Target, chromosome partitioning protein ParA from Hyphomicrobiales: MIGFPKFGGGGNGSAPRTRVLALANQKGGVGKTTTAINLGTALAAVGERVLIIDLDPQGNASTGVGAEDRTVSTFEVMSGTGTLKDARFQTTVPGLTISPATIDLMAFERETGMASGRHYRLRDAIAAMTAAEDPEERTTYVLIDCRRA

Starting minibinder, 71 residues: MKERVSMELSFKDDGLPSIKIDIYDDDDKPKHSIYIYSLDRDDREFIERLANILKDLYEKQGIDVEDSEYR

Backbone model:
Amino acid sequence: MIGFPKFGGGGNGSAPRTRVLALANQKGGVGKTTTAINLGTALAAVGERVLIIDLDPQGNASTGVGAEDRTVSTFEVMSGTGTLKDARFQTTVPGLTISPATIDLMAFERETGMASGRHYRLRDAIAAMTAAEDPEERTTYVLIDCRRA
Amino acid sequence: MKERVSMELSFKDDGLPSIKIDIYDDDDKPKHSIYIYSLDRDDREFIERLANILKDLYEKQGIDVEDSEYR
């Protein structure tokens, strides 16, 4: 189990809060990315507002949903130089957006010794995004497509 | 012949609510495993519903899904 910090804890008492899921392969790994896209699409189809955060420097989920403009990407979010609002790319599926990956995410591979630095940055970025969203349009699911468990 | 999926749900006190998905090829040999974790420890009911969504998704692809097991 990777060391994700606990999310949630405090809503303002209205509709269900943003749920954050992490997806990871345990064994070599083609199924994770397909599962993230299919799950995100299915959730969007039933009216949820879904953000995929692509954390894999290979960017297979980003490519799979057609995220062509990666000028602001998950790399900028992890670096603190961009926001999820700015990175968010609308896919062709209504209700499904992605923060796309670029190869620049390789820079964060060495942070495994700090174990959770990436995860705290994501937690804070998600919290900042949802706090700024109008409640009726708030993101309801975040799917983090992790490279490894 | 169909691929097969089994799912194992876990709600242990010292971990996050999760689904382990084991995928087997059409020769019933292991292919790979996927973990899905909720980052909210109190999300048991949601994880149970998520497993049902995943079952429907796999069945629509022609994949046999075993009944969910609990860990």

The site comprises a target strand (R19 to K27), the glycine-rich loop after it, a helix running through L39 and A42, and the N-terminal segment. Binder strand 3 pairs with the target strand through backbone hydrogen bonds, while binder helix 1 lies against both strand and helix. All structures and effects on binding below are computed estimates, presumably reasonable but not measured. Substitutions are always in the binder, and each trial starts from the best design so far, called the parent sequence.

Trial 1 makes L39A/L57F. Binder L39, in the loop after strand 3, rests against target F4, F7 and V20, and L57, in helix 1, against target L39 and A42. Compared with the parent sequence, the pair produces looser predicted binding. A39 retains only V20, losing a backbone hydrogen bond to F7, and F57 trades target L39 for N38. Either loss of hydrophobic contact could be responsible.

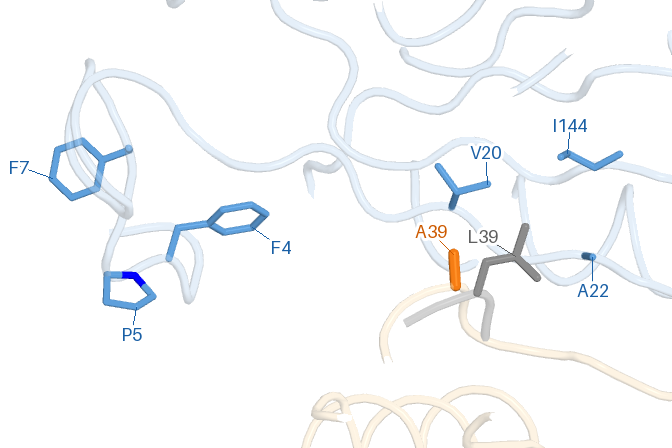
L39A, with the old side chain in gray, the new in orange, and target residues including F4, F7 and V20 in blue. Throughout, dashed lines are the polar contacts of just the one model drawn; some don't hold up in repeat predictions, and the text doesn't count them.

Trial 2 makes P30W/Y37K. Loop residue P30 has no stable target contact, while Y37 in strand 3 pairs with the backbone of target A22. One would expect this variant to bind about as tightly as the parent sequence, which is retained. W30 reaches target Q26 and K27, and K37 meets target M1 while preserving the pairing. These added contacts apparently bring no net benefit.

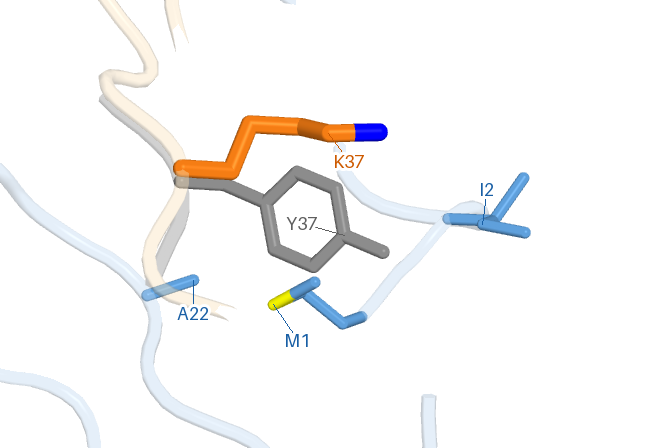
Y37K with target M1, I2 and A22.

Trial 3 makes H32A/L57F. H32 in strand 3 lies against target G31, and L57 against target L39 and A42. Set against the parent sequence, the variant's computed binding is inferior. A32 only grazes target V30 and G31, and F57 again shifts toward N38. Sharing L57F with trial 1 makes that substitution a suspect, but neither trial isolates it.

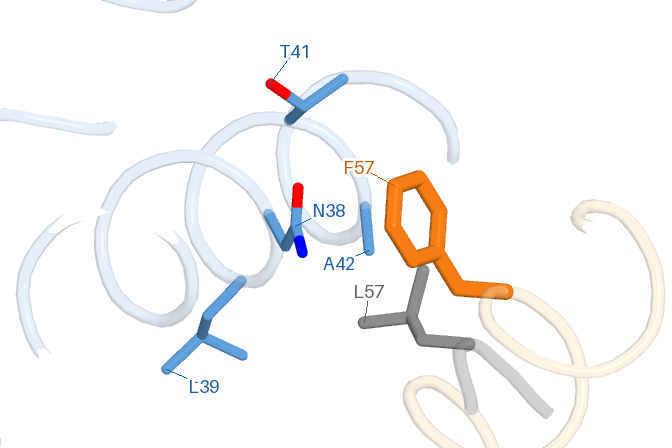
L57F with target N38, L39, T41 and A42.

Trial 4 makes Y35R in strand 3. Y35 pairs with the backbone of target A24 and both touches and hydrogen-bonds to Q26. The predicted effect is to improve binding, and Y35R is carried forward. R35 keeps the A24 pairing and the packing against Q26, and nearby binder S33 gains packing and a backbone hydrogen bond with target K27. The benefit may therefore be indirect, through longer strand pairing.

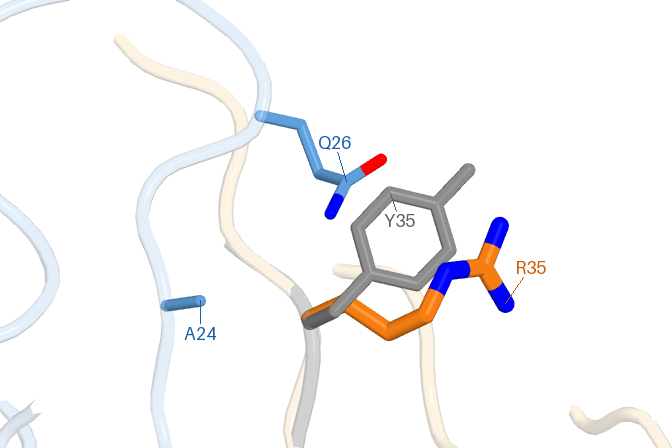
Y35R with target A24 and Q26.

Trial 5 makes L39K, placing a charge where leucine meets target F4, F7 and V20. Seemingly, the modelled affinity is about the same, and the parent sequence stays. The binder adopts a different pose, however, in which K39 forms a salt bridge with target E48. The result thus does not show that lysine fits the original hydrophobic patch.

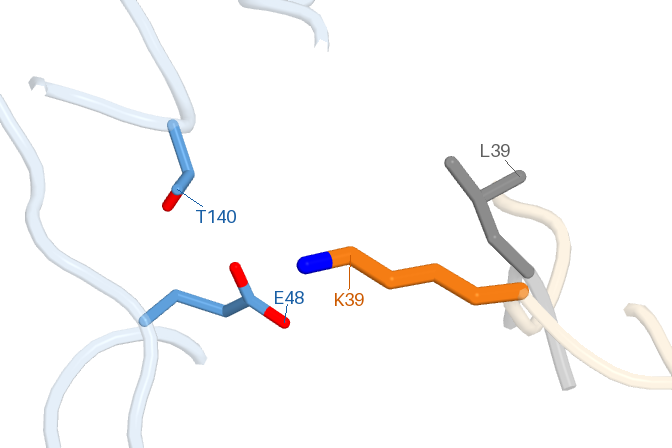
L39K with target E48 and T140, the old binder superimposed on the new pose.

Trial 6 makes D40E/L57H. Loop residue D40 forms a salt bridge with target R17, and L57 contacts target L39 and A42. Per the model, the pair probably impairs recognition of the target. E40 switches to target R19, H57 exchanges target L39 for N38, and binder I34 loses target G31. A polar ring may replace leucine poorly, although the moved salt bridge could also contribute.

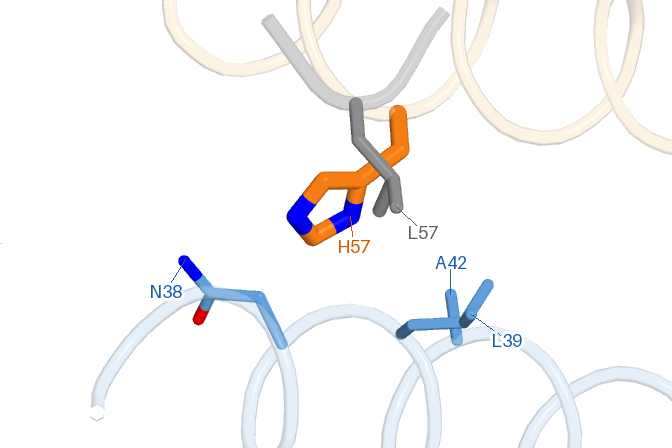
L57H with target N38, L39 and A42.

Trial 7 makes L57W alone, enlarging the side chain that faces target L39 and A42. Compared with the parent sequence, it produces looser predicted binding. W57 touches target N38, T41 and A42, and several contacts appear elsewhere. Like phenylalanine and histidine, however, tryptophan gives up target L39, suggesting that branched leucine fits this helix surface better than a flat ring.

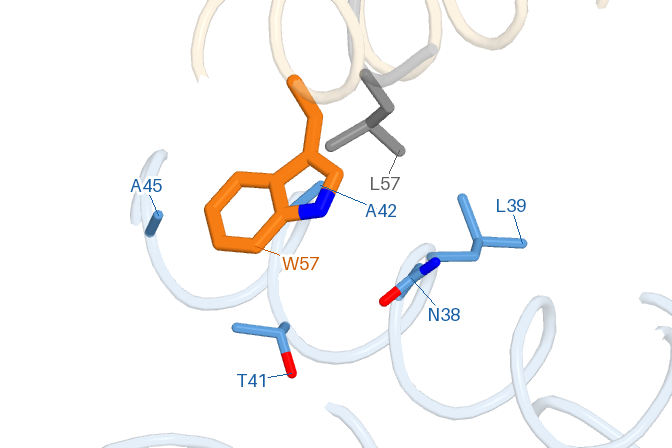
L57W with target N38, L39, T41, A42 and A45.

Trial 8 makes H32E/R49Y. H32 touches target G31, while R49 in helix 1 sits near the similarly charged target R19. One would expect this variant to bind more tightly than the parent sequence, and both substitutions are kept. E32 settles against target G28, G29 and G31 and hydrogen-bonds to the backbone of V30, G31 and K32. Glycine-rich loops often cradle anions with their backbone NH groups, which would suit glutamate. Y49 only brushes target V46 and Y141 but removes a likely repulsion. Either substitution could account for the gain, which comes despite a lost salt bridge between binder D43 and target R19.

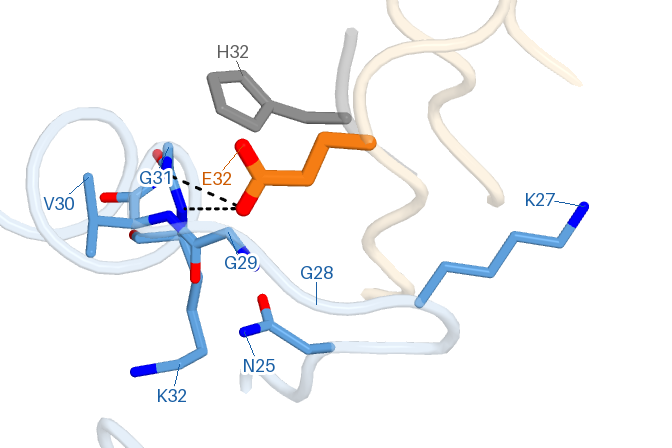
H32E with target N25 and K27 through K32.

Trial 9 makes K31L/L39D. K31 in strand 3 scarcely reaches target G28, whereas binder L39 now contacts target F4, F7, V20 and A22. Set against the parent sequence, the variant's computed binding is far inferior. L31 remains peripheral. D39 gains a salt bridge with target R17 but keeps only V20 of leucine's partners. A carboxylate left beside the hydrophobic patch is the likelier cause, though it is not tested alone.

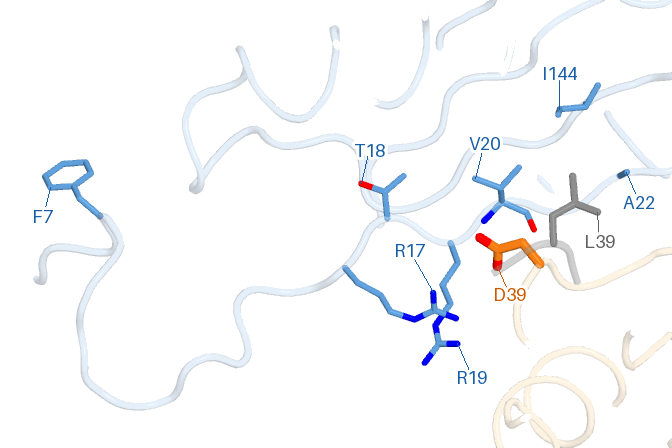
L39D with target F7, R17, V20 and A22.

Trial 10 makes Y37E/R41M. Y37 touches target I2 and pairs with A22, while loop residue R41 lies against target R19 and near R17. The predicted effect on binding is essentially nothing, and neither substitution is adopted here. E37 adds contact with target M1 and a hydrogen bond to the I2 backbone, and M41 rests on target R17. The contacts do not explain why an added bond and less crowding of positive charge yield no gain.

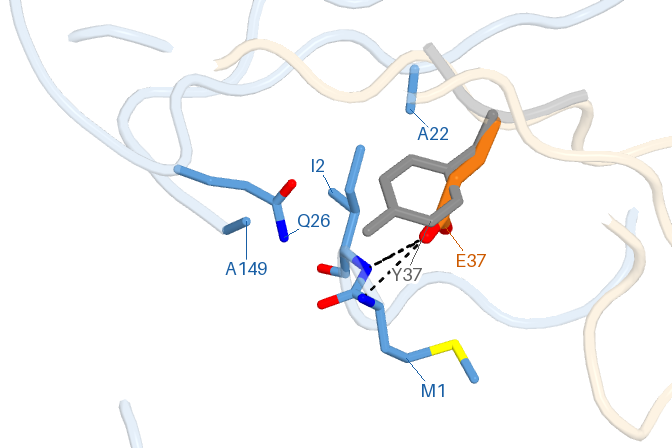
Y37E with target M1, I2 and A22.

Trial 11 makes E32K, reversing the charge of the residue bonded to the backbone of target V30, G31 and K32. The modelled affinity appears lower than that of the parent sequence. The lysine loses those hydrogen bonds and merely skims target K27, G28 and G29. This single substitution supports the inference that the loop prefers an anionic hydrogen-bond acceptor.

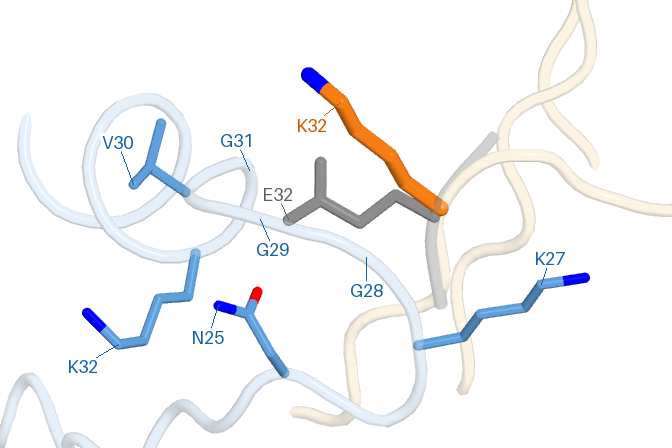
E32K with target N25 and K27 through K32.

Trial 12 makes Y37E/S38A, both in strand 3. Y37 contacts target I2 and A22, and S38 lightly touches target V20 and L21. Per the model, the pair probably enhances recognition of the target, and both substitutions enter the parent sequence. E37 again bonds to the I2 backbone, A38 stays marginal, and binder R41 no longer holds its charge near target R17. Because Y37E gives no gain alongside R41M, the benefit may stem from S38A or from the combination.

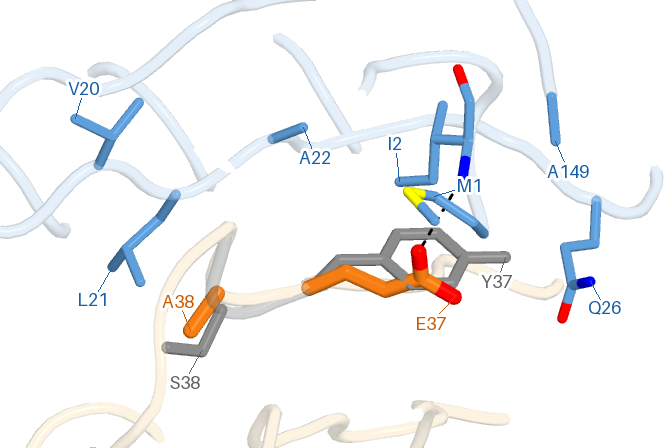
Y37E/S38A with target I2, V20, L21 and A22.

Trial 13 makes F46H in helix 1, where phenylalanine lies against target R19, L21 and Y141. Compared with the parent sequence, it produces looser predicted binding. H46 touches and hydrogen-bonds to R19 but loses L21 and Y141, and the binder loop's salt bridges rearrange. The new polar contacts apparently cannot replace the nonpolar packing.

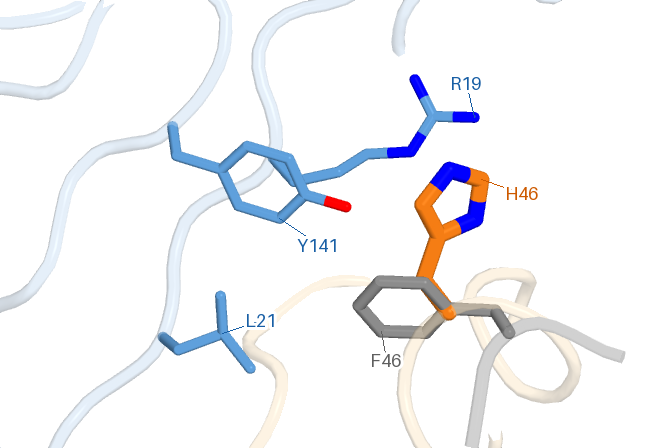
F46H with target R19, L21 and Y141.

Trial 14 makes F46L, presenting an aliphatic side chain to the same target residues. One would expect this variant to bind more weakly than the parent sequence. L46 keeps target R19 and Y141 but misses L21, and binder L50 and L57 both lose target L39. Hydrophobicity alone seems insufficient, and both replacements point to a need for phenylalanine's reach to L21.

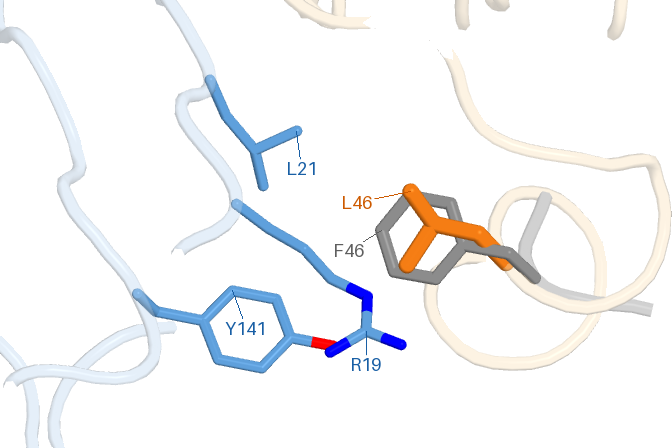
F46L with target R19, L21 and Y141.

Trial 15 makes E32Q/A38D. E32 now bonds to the backbone of target V30 and G31, and A38 sits at the edge of target V20 and L21. Set against the parent sequence, the variant's computed binding is inferior. Q32 leaves the glycine-rich loop for a hydrogen bond with target N25, and D38 presses against L21. Either losing the anion at the loop or placing one beside a leucine could be costly.

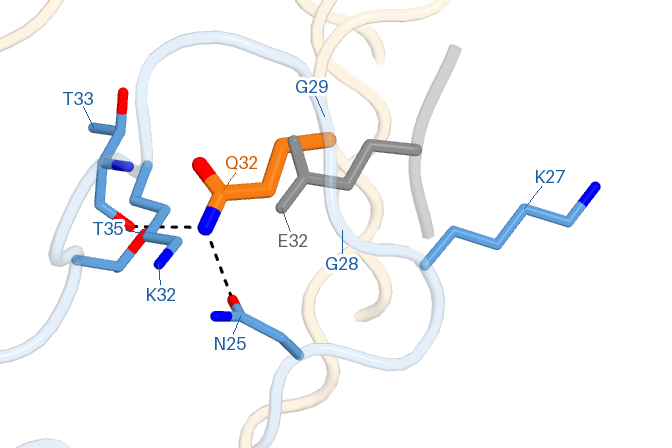
E32Q with target N25, G28, G29 and K32.

Trial 16 makes E32R/F46H. E32 occupies the glycine-rich loop, and F46 contacts target R19, L21 and Y141. The predicted effect is to reduce binding greatly relative to the parent sequence. R32 touches target V30 without glutamate's hydrogen bonds, H46 again holds only R19, and binder D42 loses its salt bridges as others form nearby. The drop exceeds that for F46H alone, consistent with weakening two separate anchors.

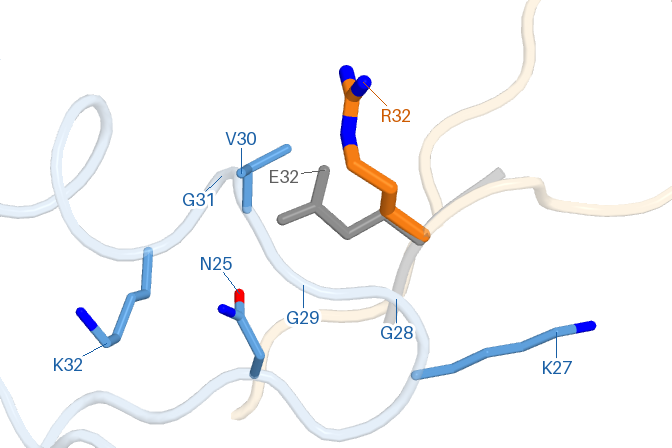
E32R with target N25 and K27 through K32.

The best design is that of trial 12, which carries H32E/Y35R/Y37E/S38A/R49Y. It is predicted to bind far better than the starting design, with a confidently modelled interface.

Final sequence: MKERVSMELSFKDDGLPSIKIDIYDDDDKPKESIRIEALDRDDREFIEYLANILKDLYEKQGIDVEDSEYR

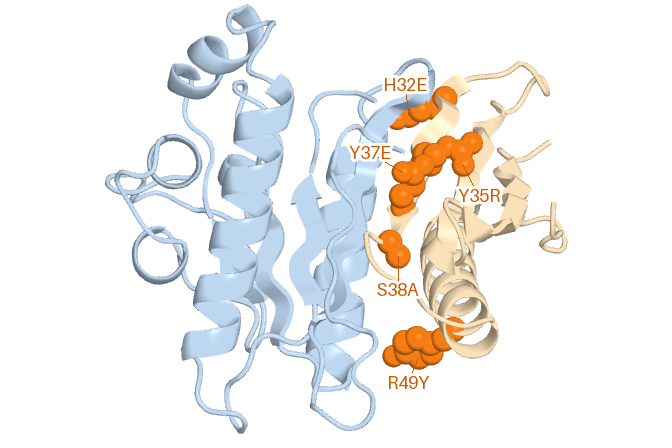
The final complex, with the target in pale blue, the binder in pale orange and side chains that differ from the start as orange spheres.

The predictions favor a binder whose strand pairs, through positions 33, 35 and 37, with the target backbone between A22 and K27. At one end, they favor glutamate at 32 to accept hydrogen bonds from the glycine-rich loop. At the other, this pose favors leucine at 39 against target F4, F7, V20 and A22. Helix 1 supplies a hydrophobic face, with phenylalanine at 46 reaching target L21 and Y141, and L50, I53 and L57 gathered around target L39. Arginine is preferred to tyrosine at 35, while binder E37, A38 and Y49 are supported only in combinations.

The predictions argue against a positive charge at 32, histidine or leucine at 46, and aromatic rings at 57. Less directly, since these come only in paired substitutions, they also disfavor alanine or glutamine at 32, aspartate at 38, and alanine or aspartate at 39. Added contacts elsewhere generally do not compensate for losing the hydrogen bonds at the loop or the fitted hydrophobic packing.